Reviewing a minibinder against a LysR family regulator

The binder covers a mostly helical surface of a LysR family transcriptional regulator from Mogibacterium timidum, where aromatic and aliphatic side chains lie among charged ones. It is an 88-residue minibinder that meets this surface with its first and third helices. All structures here are computed, so every effect on binding is a prediction rather than a measurement.

Target sequence: MNDLQIDYFMAVATNSSFTKTSEELFVSQPAISKQIALMEKELGVKLFIRNNKRTELTEAGRRYYDFLADTRQRWETSSTRSQSSRELRVRL

Starting binder: SSLETFLKKALSVLEAFISHLEKELNGKNKKKAKKVIKAINKLKKKFSKKLKKAEKGGFSKKEQKKIEKEVEKDVSEAFKKASIVYVN

Co-folded model of the target and the binder:
């Protein structure tokens, strides 16, 4: 998994909307959906419920969102300490 | 030093991984969570030793950059392993 995929997941989860995320990030909905599908394959779980009416997290999706929100915040504050800090943000 | 600050943050992040994995010790992922927690504790010991030496000014700039890259790799791998256990 890479930071782009994590950024897309976090944005869709926060917005509860692929459409709003597409507009905010200036990225097509198919491109966002493709990256999230790759994440789901690597994790071995579905992160969103497949439903045309609403964008909803699965239980696994909710757990992953909570984990990312806590751990990524702690790591982001190291960006000024090394030449690879930008790379680390990309990874998380 | 910047290396000291970096290592302290890395240790804090590893503690967060363990804290989340500990929630899994009463569930279906108990064995996997224990294995990853054990691996992360080994990393914490390694980083703590490096922090003690860094506090004494024991690393050149070249060594500091190398350590930062190694720590980033170790943390990224721990993050991936913890994520897979926590979401399954």

Swaps always refer to binder positions. Each variant is made from the current lead and compared with it, beginning with the starting binder.

The first variant pairs S2A with K80E. Binder S2 has no lasting contact, while K80 forms a salt bridge with target E42. The pair is predicted to be harmful, and no reliable pose emerges. Glutamate could repel E42, though its effect is not isolated.

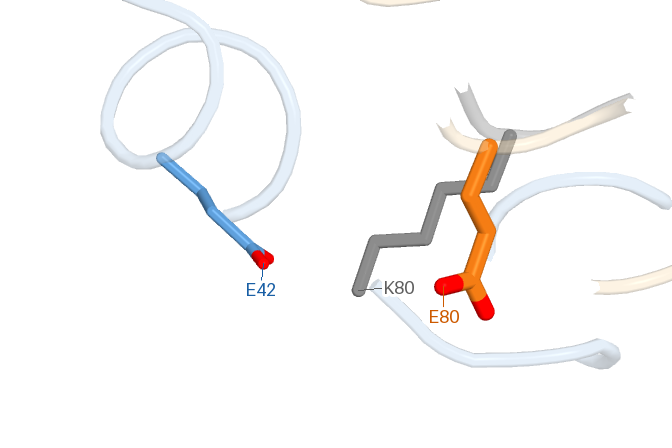
K80E beside target E42, with the old side chain gray, the new one orange and the target blue. The close-ups each come from a single predicted structure, whose polar contacts are dashed; the discussion ignores those that don't recur across predictions.

T5S removes a methyl group from a first-helix threonine that has no regular partner on the target. This swap is predicted to be harmful. The binder cannot be placed with confidence, and the contacts offer no explanation.

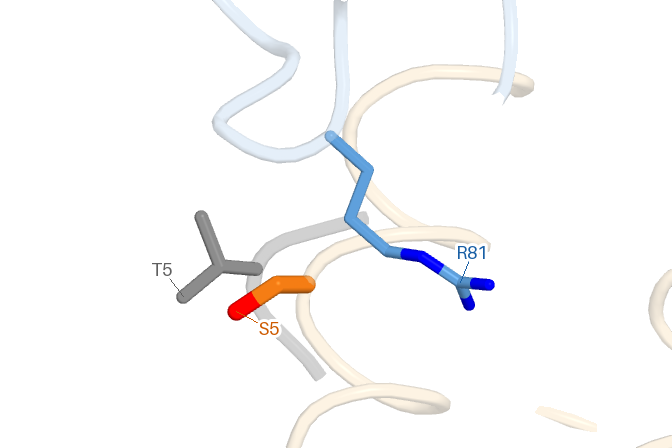
T5S with target R81.

T5W puts a large aromatic ring at the same unengaged position. It too is predicted to be harmful, with an uncertain pose. Since a smaller and a larger residue both lose ground, bulk alone seems an unlikely cause.

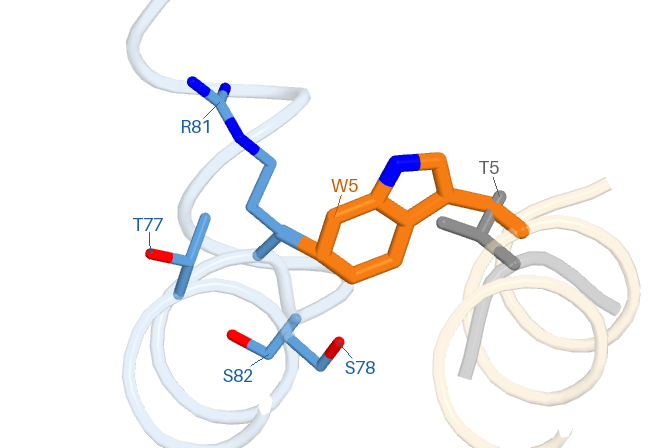
T5W with target T77, S78, R81 and S82.

T5Y comes with S76E and I84E. In the third helix, binder S76 grazes target R91 and I84 rests against target L43. The combination is predicted to be harmful and gives no dependable pose. Placing a charge against leucine may cost a hydrophobic contact.

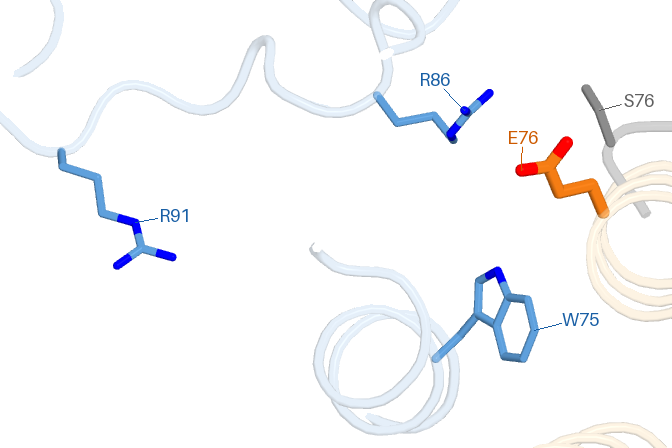
S76E with target W75, R86 and R91.

The next variant combines T5S, S12A and K73A. Of the old residues, only S12 reaches the target, brushing its R74. The prediction is a harmful change, again without a settled pose. T5S alone behaves similarly, so the alanines cannot be judged.

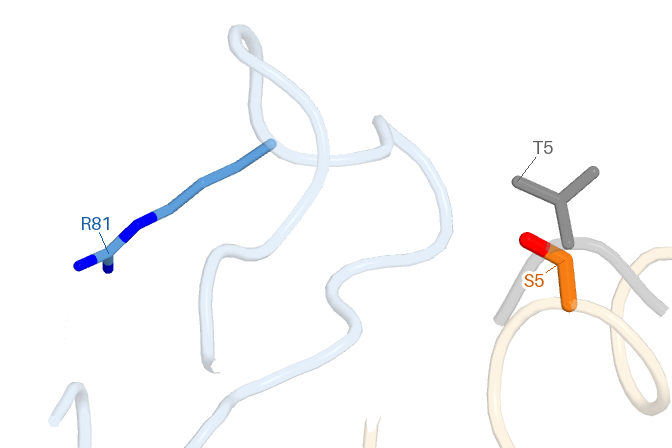
T5S, from the three-swap variant, with target R81.

F6V, F17V and E24D shorten three first-helix side chains. F6 lies against target W75, F17 meets target F67 and T71, and E24 forms a salt bridge with target R63. Together they are predicted to be harmless, with no real gain, and are not kept. V6 only skims W75, V17 retains F67, and D24 loses the bridge. Meanwhile binder F79 trades target L92 for T71, and binder S83 gains a hydrogen bond to target Y64, which may offset the losses.

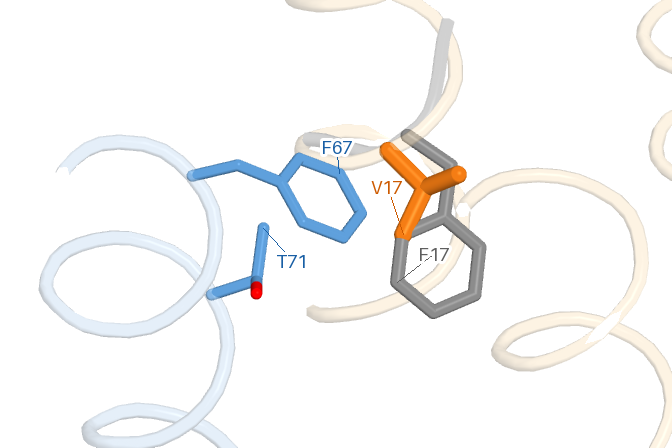
F17V with target F67 and T71.

K73G and S83G place glycines in the third helix, where K73 has no stable contact and S83 sits against target Y64. The variant is predicted to be harmful, and its pose is unresolved. Glycine's flexibility plausibly loosens the helix.

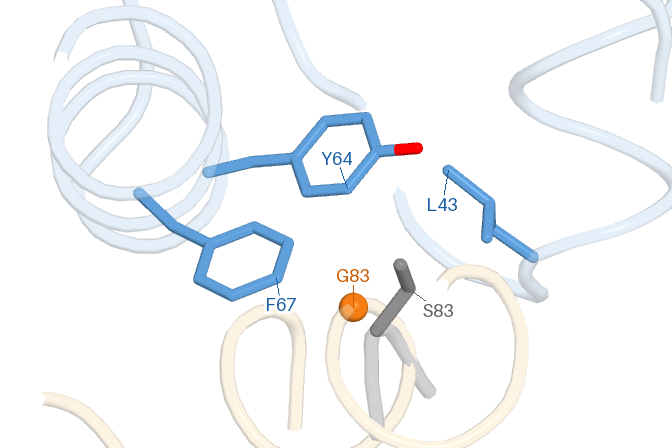
S83G with target L43, Y64 and F67.

K8N and S83A change a lysine with no steady partner and that same serine beside target Y64. The pair is predicted to be very helpful and becomes the current lead. Binder A83 nestles against target Y64 and F67, binder K80 now meets target M1, and N8 stays unengaged. Alanine favors helices and suits an aromatic setting better than a hydroxyl does, a plausible explanation, although K8N may also contribute.

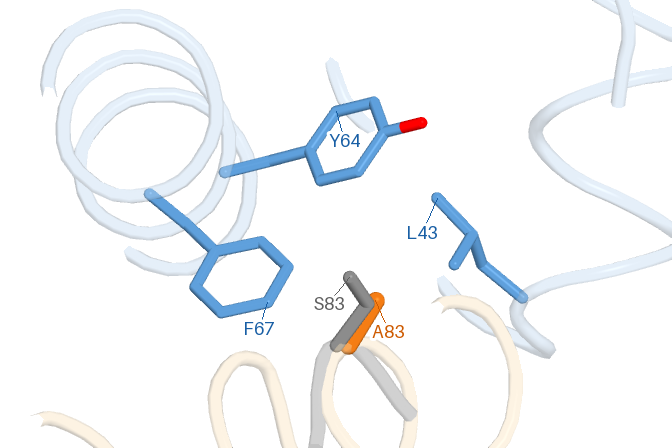
S83A with target L43, Y64 and F67.

V75I enlarges a third-helix valine that has no consistent contact in the current lead. It is predicted to be harmful. The isoleucine reaches target W75 and binder V87 gains contact with target L43, so the contacts do not explain the setback.

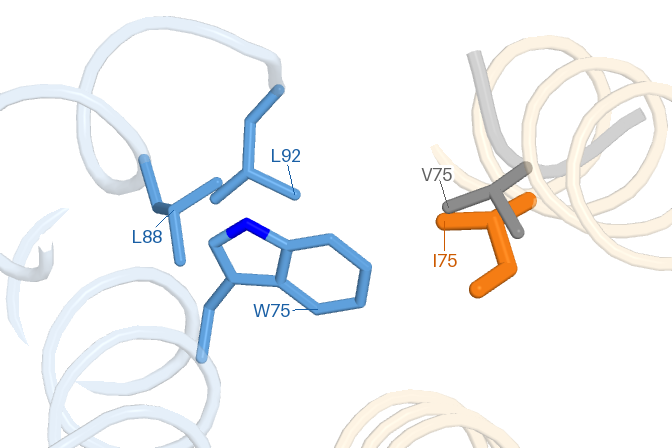
V75I with target W75, L88 and L92.

S12Q, S19Q and K80H arrive together. Binder S12 lightly touches target R74, S19 has no regular partner, and K80 leans on target M1. This set is predicted to be very harmful. Q12 hydrogen-bonds to target S78 and Q19 grazes target R74, but H80 loses touch with the target. Histidine may lack the reach of lysine, though the blame cannot be divided among the swaps.

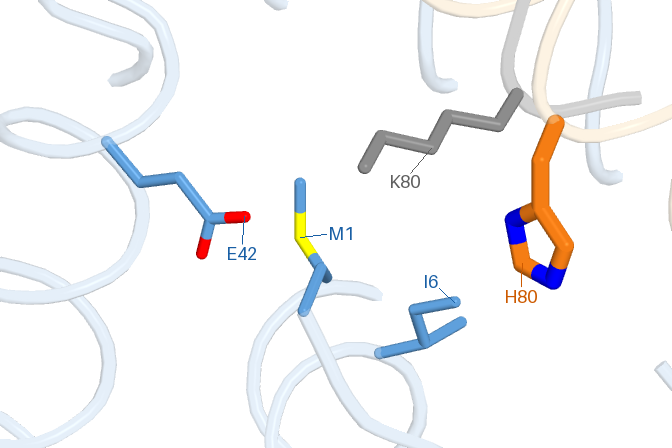
K80H with target M1, I6 and E42.

E68R, V75F and A82W all alter the third helix. Of the three old residues, only A82 holds a contact, with target F67. The result is predicted to be strongly harmful. W82 spreads over target R63, Y64 and F67, F75 brushes target R91, and R68 remains free. The pose shifts: binder H20 gains target D66, while binder F17, F79 and K80 lose target T71, L68 and M1, respectively. Tryptophan may be too large here, levering other residues out of place.

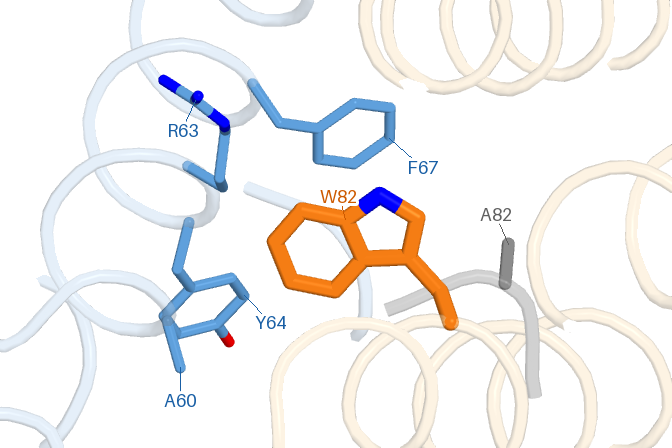
A82W with target A60, R63, Y64 and F67.

T5S returns alongside K9R and E15I. Binder K9 lies against target W75, while T5 and E15 have no lasting contacts. The trio is predicted to be helpful, and all three swaps enter the current lead. R9 keeps the W75 contact and adds a hydrogen bond to its backbone, while S5 and I15 stay unengaged. Arginine's longer reach and extra hydrogen-bond donors may account for the gain, but no variant tests it alone.

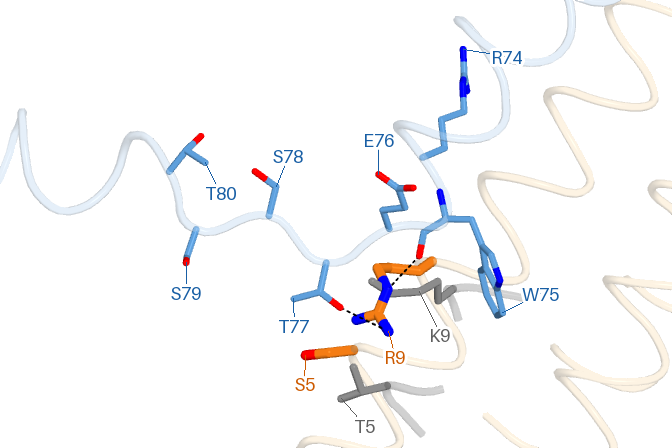
K9R and T5S with the target stretch from R74 to T80.

V13I, A82G and A83I reshape three contacting residues. V13 touches target R74 and W75, A82 meets target F67, and A83 meets target Y64 and F67. They are predicted to be very harmful, leaving no trustworthy pose. The isoleucines may crowd close-fitting sites, and glycine may weaken the helix.

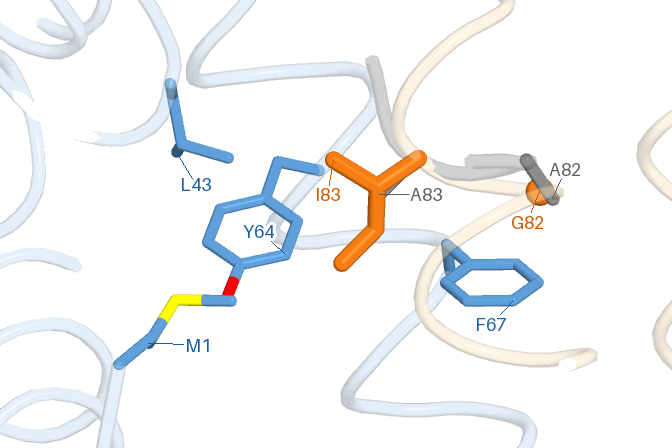
A83I and A82G with target M1, L43, Y64 and F67.

S12V, F17Y and E24F replace the serine grazing target R74, the ring against target F67 and T71, and the glutamate paired with target R63. The prediction is again very harmful. V12 settles against R74 and Y17 keeps both partners, but F24 finds none. Binder Y86 also loses its backbone hydrogen bond to target R63, and binder N88 its bond to the target L43 backbone. The earlier variant containing E24D gives up the salt bridge harmlessly, so these wider losses may matter more.

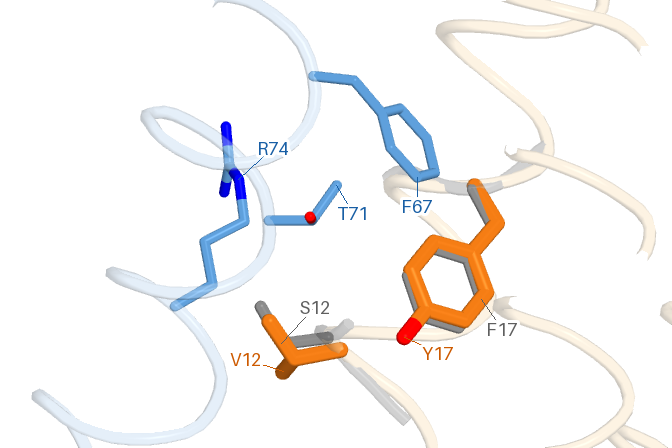
F17Y and S12V with target F67, T71 and R74.

A16L extends a first-helix alanine that touches target R74. On its own it is predicted to be helpful, and it joins the current lead. L16 spans target D70, T71 and R74, and binder S12 now lies against R74, hydrogen-bonding to it through side chain and backbone. Leucine probably fills spare room along the target helix and may steady the arginine.

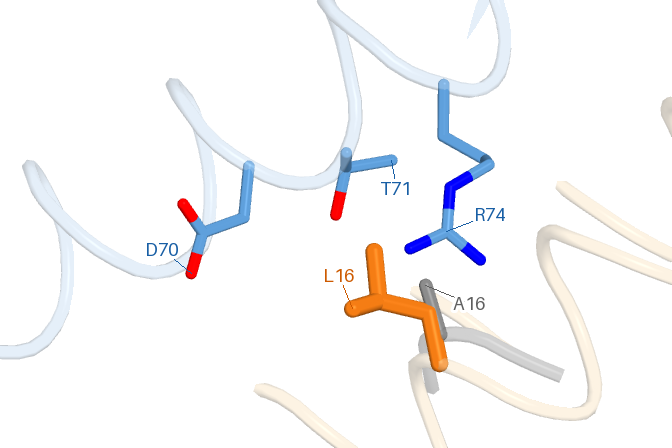
A16L with target D70, T71 and R74.

S12A, F17H and K66A change the serine now bonded to target R74, the ring against target F67 and T71, and a lysine without a steady contact. The variant is predicted to be severely harmful, and its placement is uncertain. Losing the hydroxyl while making a hydrophobic contact more polar could weaken neighboring parts of the first helix's grip.

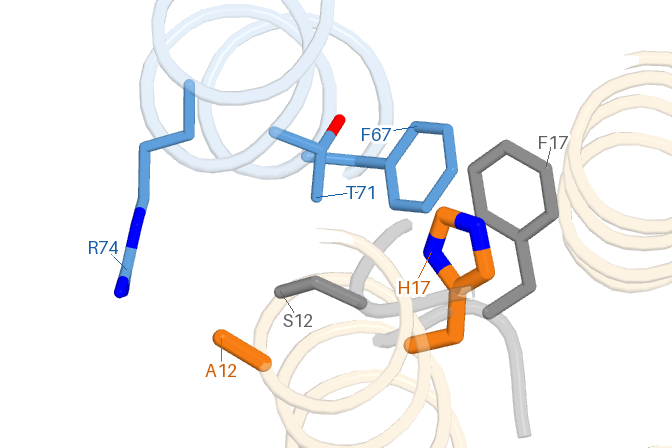
F17H and S12A with target F67, T71 and R74.

F17H is next paired with N88Q, at the binder's terminal residue, which hydrogen-bonds to the target L43 backbone. This pair is predicted to be harmful. Q88 keeps that bond and H17 still meets target F67 and T71, but binder R9, L16 and E72 lose their links to target T77, T71 and V90, respectively. The smaller, more polar ring may seat the helix less well.

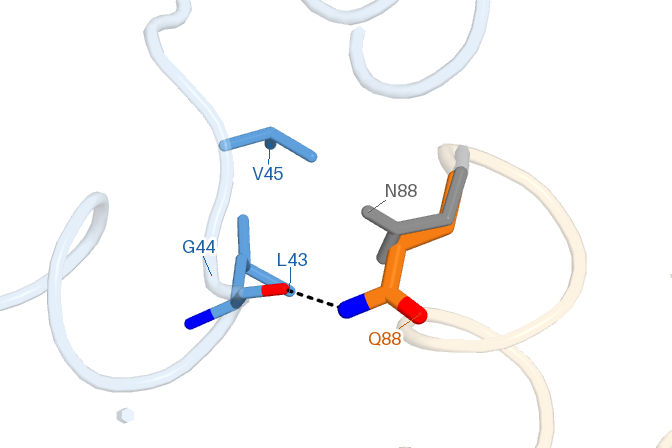
N88Q with target L43, G44 and V45.

Another variant combines F17H and N88Q with E24L, replacing the salt-bridge partner of target R63. It is likewise predicted to be harmful. H17 and Q88 preserve their predecessors' contacts, while L24 only skims R63. Binder R9 loses its bond to target T77, and binder H20 and V87 lose their packing against target D70 and A60. Every variant containing F17H fares poorly, which casts suspicion on it without isolating it.

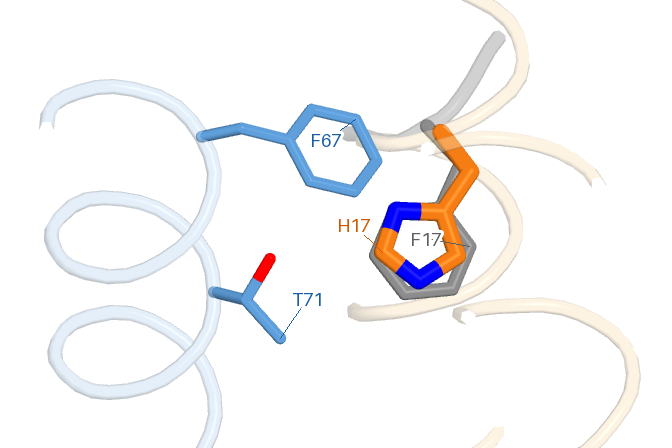
F17H with target F67 and T71.

S12W exchanges the serine hydrogen-bonded to target R74 for a bulky ring. The swap is predicted to be harmful. W12 lies against R74 without those bonds, binder R9 loses its hydrogen bonds to target W75 and T77, and binder E72 leaves target V90. A small polar residue seems to fit this network better.

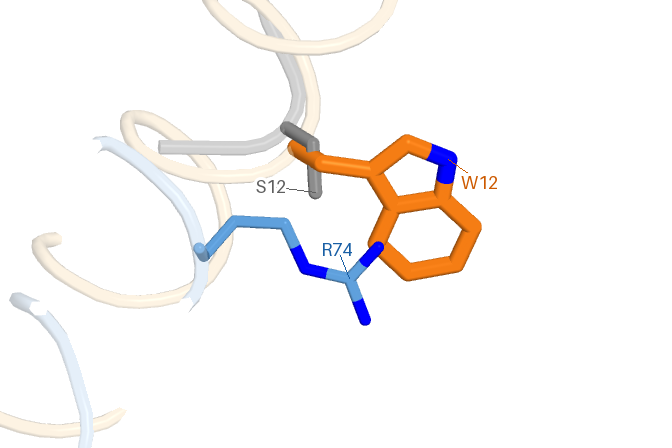
S12W with target R74.

The best design overall is the lead produced by A16L, carrying T5S, K8N, K9R, E15I, A16L and S83A. Together these swaps are predicted to be very helpful relative to the start, and the modeled interface is confident.

Final binder: SSLESFLNRALSVLILFISHLEKELNGKNKKKAKKVIKAINKLKKKFSKKLKKAEKGGFSKKEQKKIEKEVEKDVSEAFKKAAIVYVN

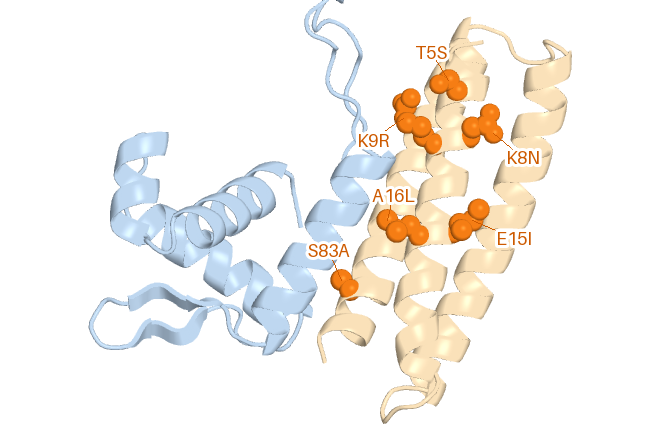
The final complex, with the target pale blue, the binder pale orange and side chains that differ from the start as orange spheres.

The predictions favor a hydrophobic center over target Y64, F67, L68 and T71. Binder F17 and F79 supply large rings, A82 and A83 allow a close approach, and L16 reaches along the target helix. Leucine at 16 is the only gain shown by a single swap, while alanine at 83 belongs to the largest step. Toward the binder's end, I84, Y86 and V87 extend the nonpolar cover across target L43, V45, A60 and R63, and N88 bonds to the target backbone.

Around target R74 and W75, the favored design combines nonpolar F6, A10, V13 and V75 with hydrogen bonds from R9 and a small S12. It also keeps H20 against target D70, a long K80 near target M1, and E24 opposite target R63, although that bridge appears dispensable in one combination. The predictions argue against tryptophan at binder position 12 and isoleucine at 75. With less certainty, because the swaps come in groups, they also disfavor bulk at 82 or 83, glycine in the third helix, histidine at 17 or 80, and glutamate at 80 or 84.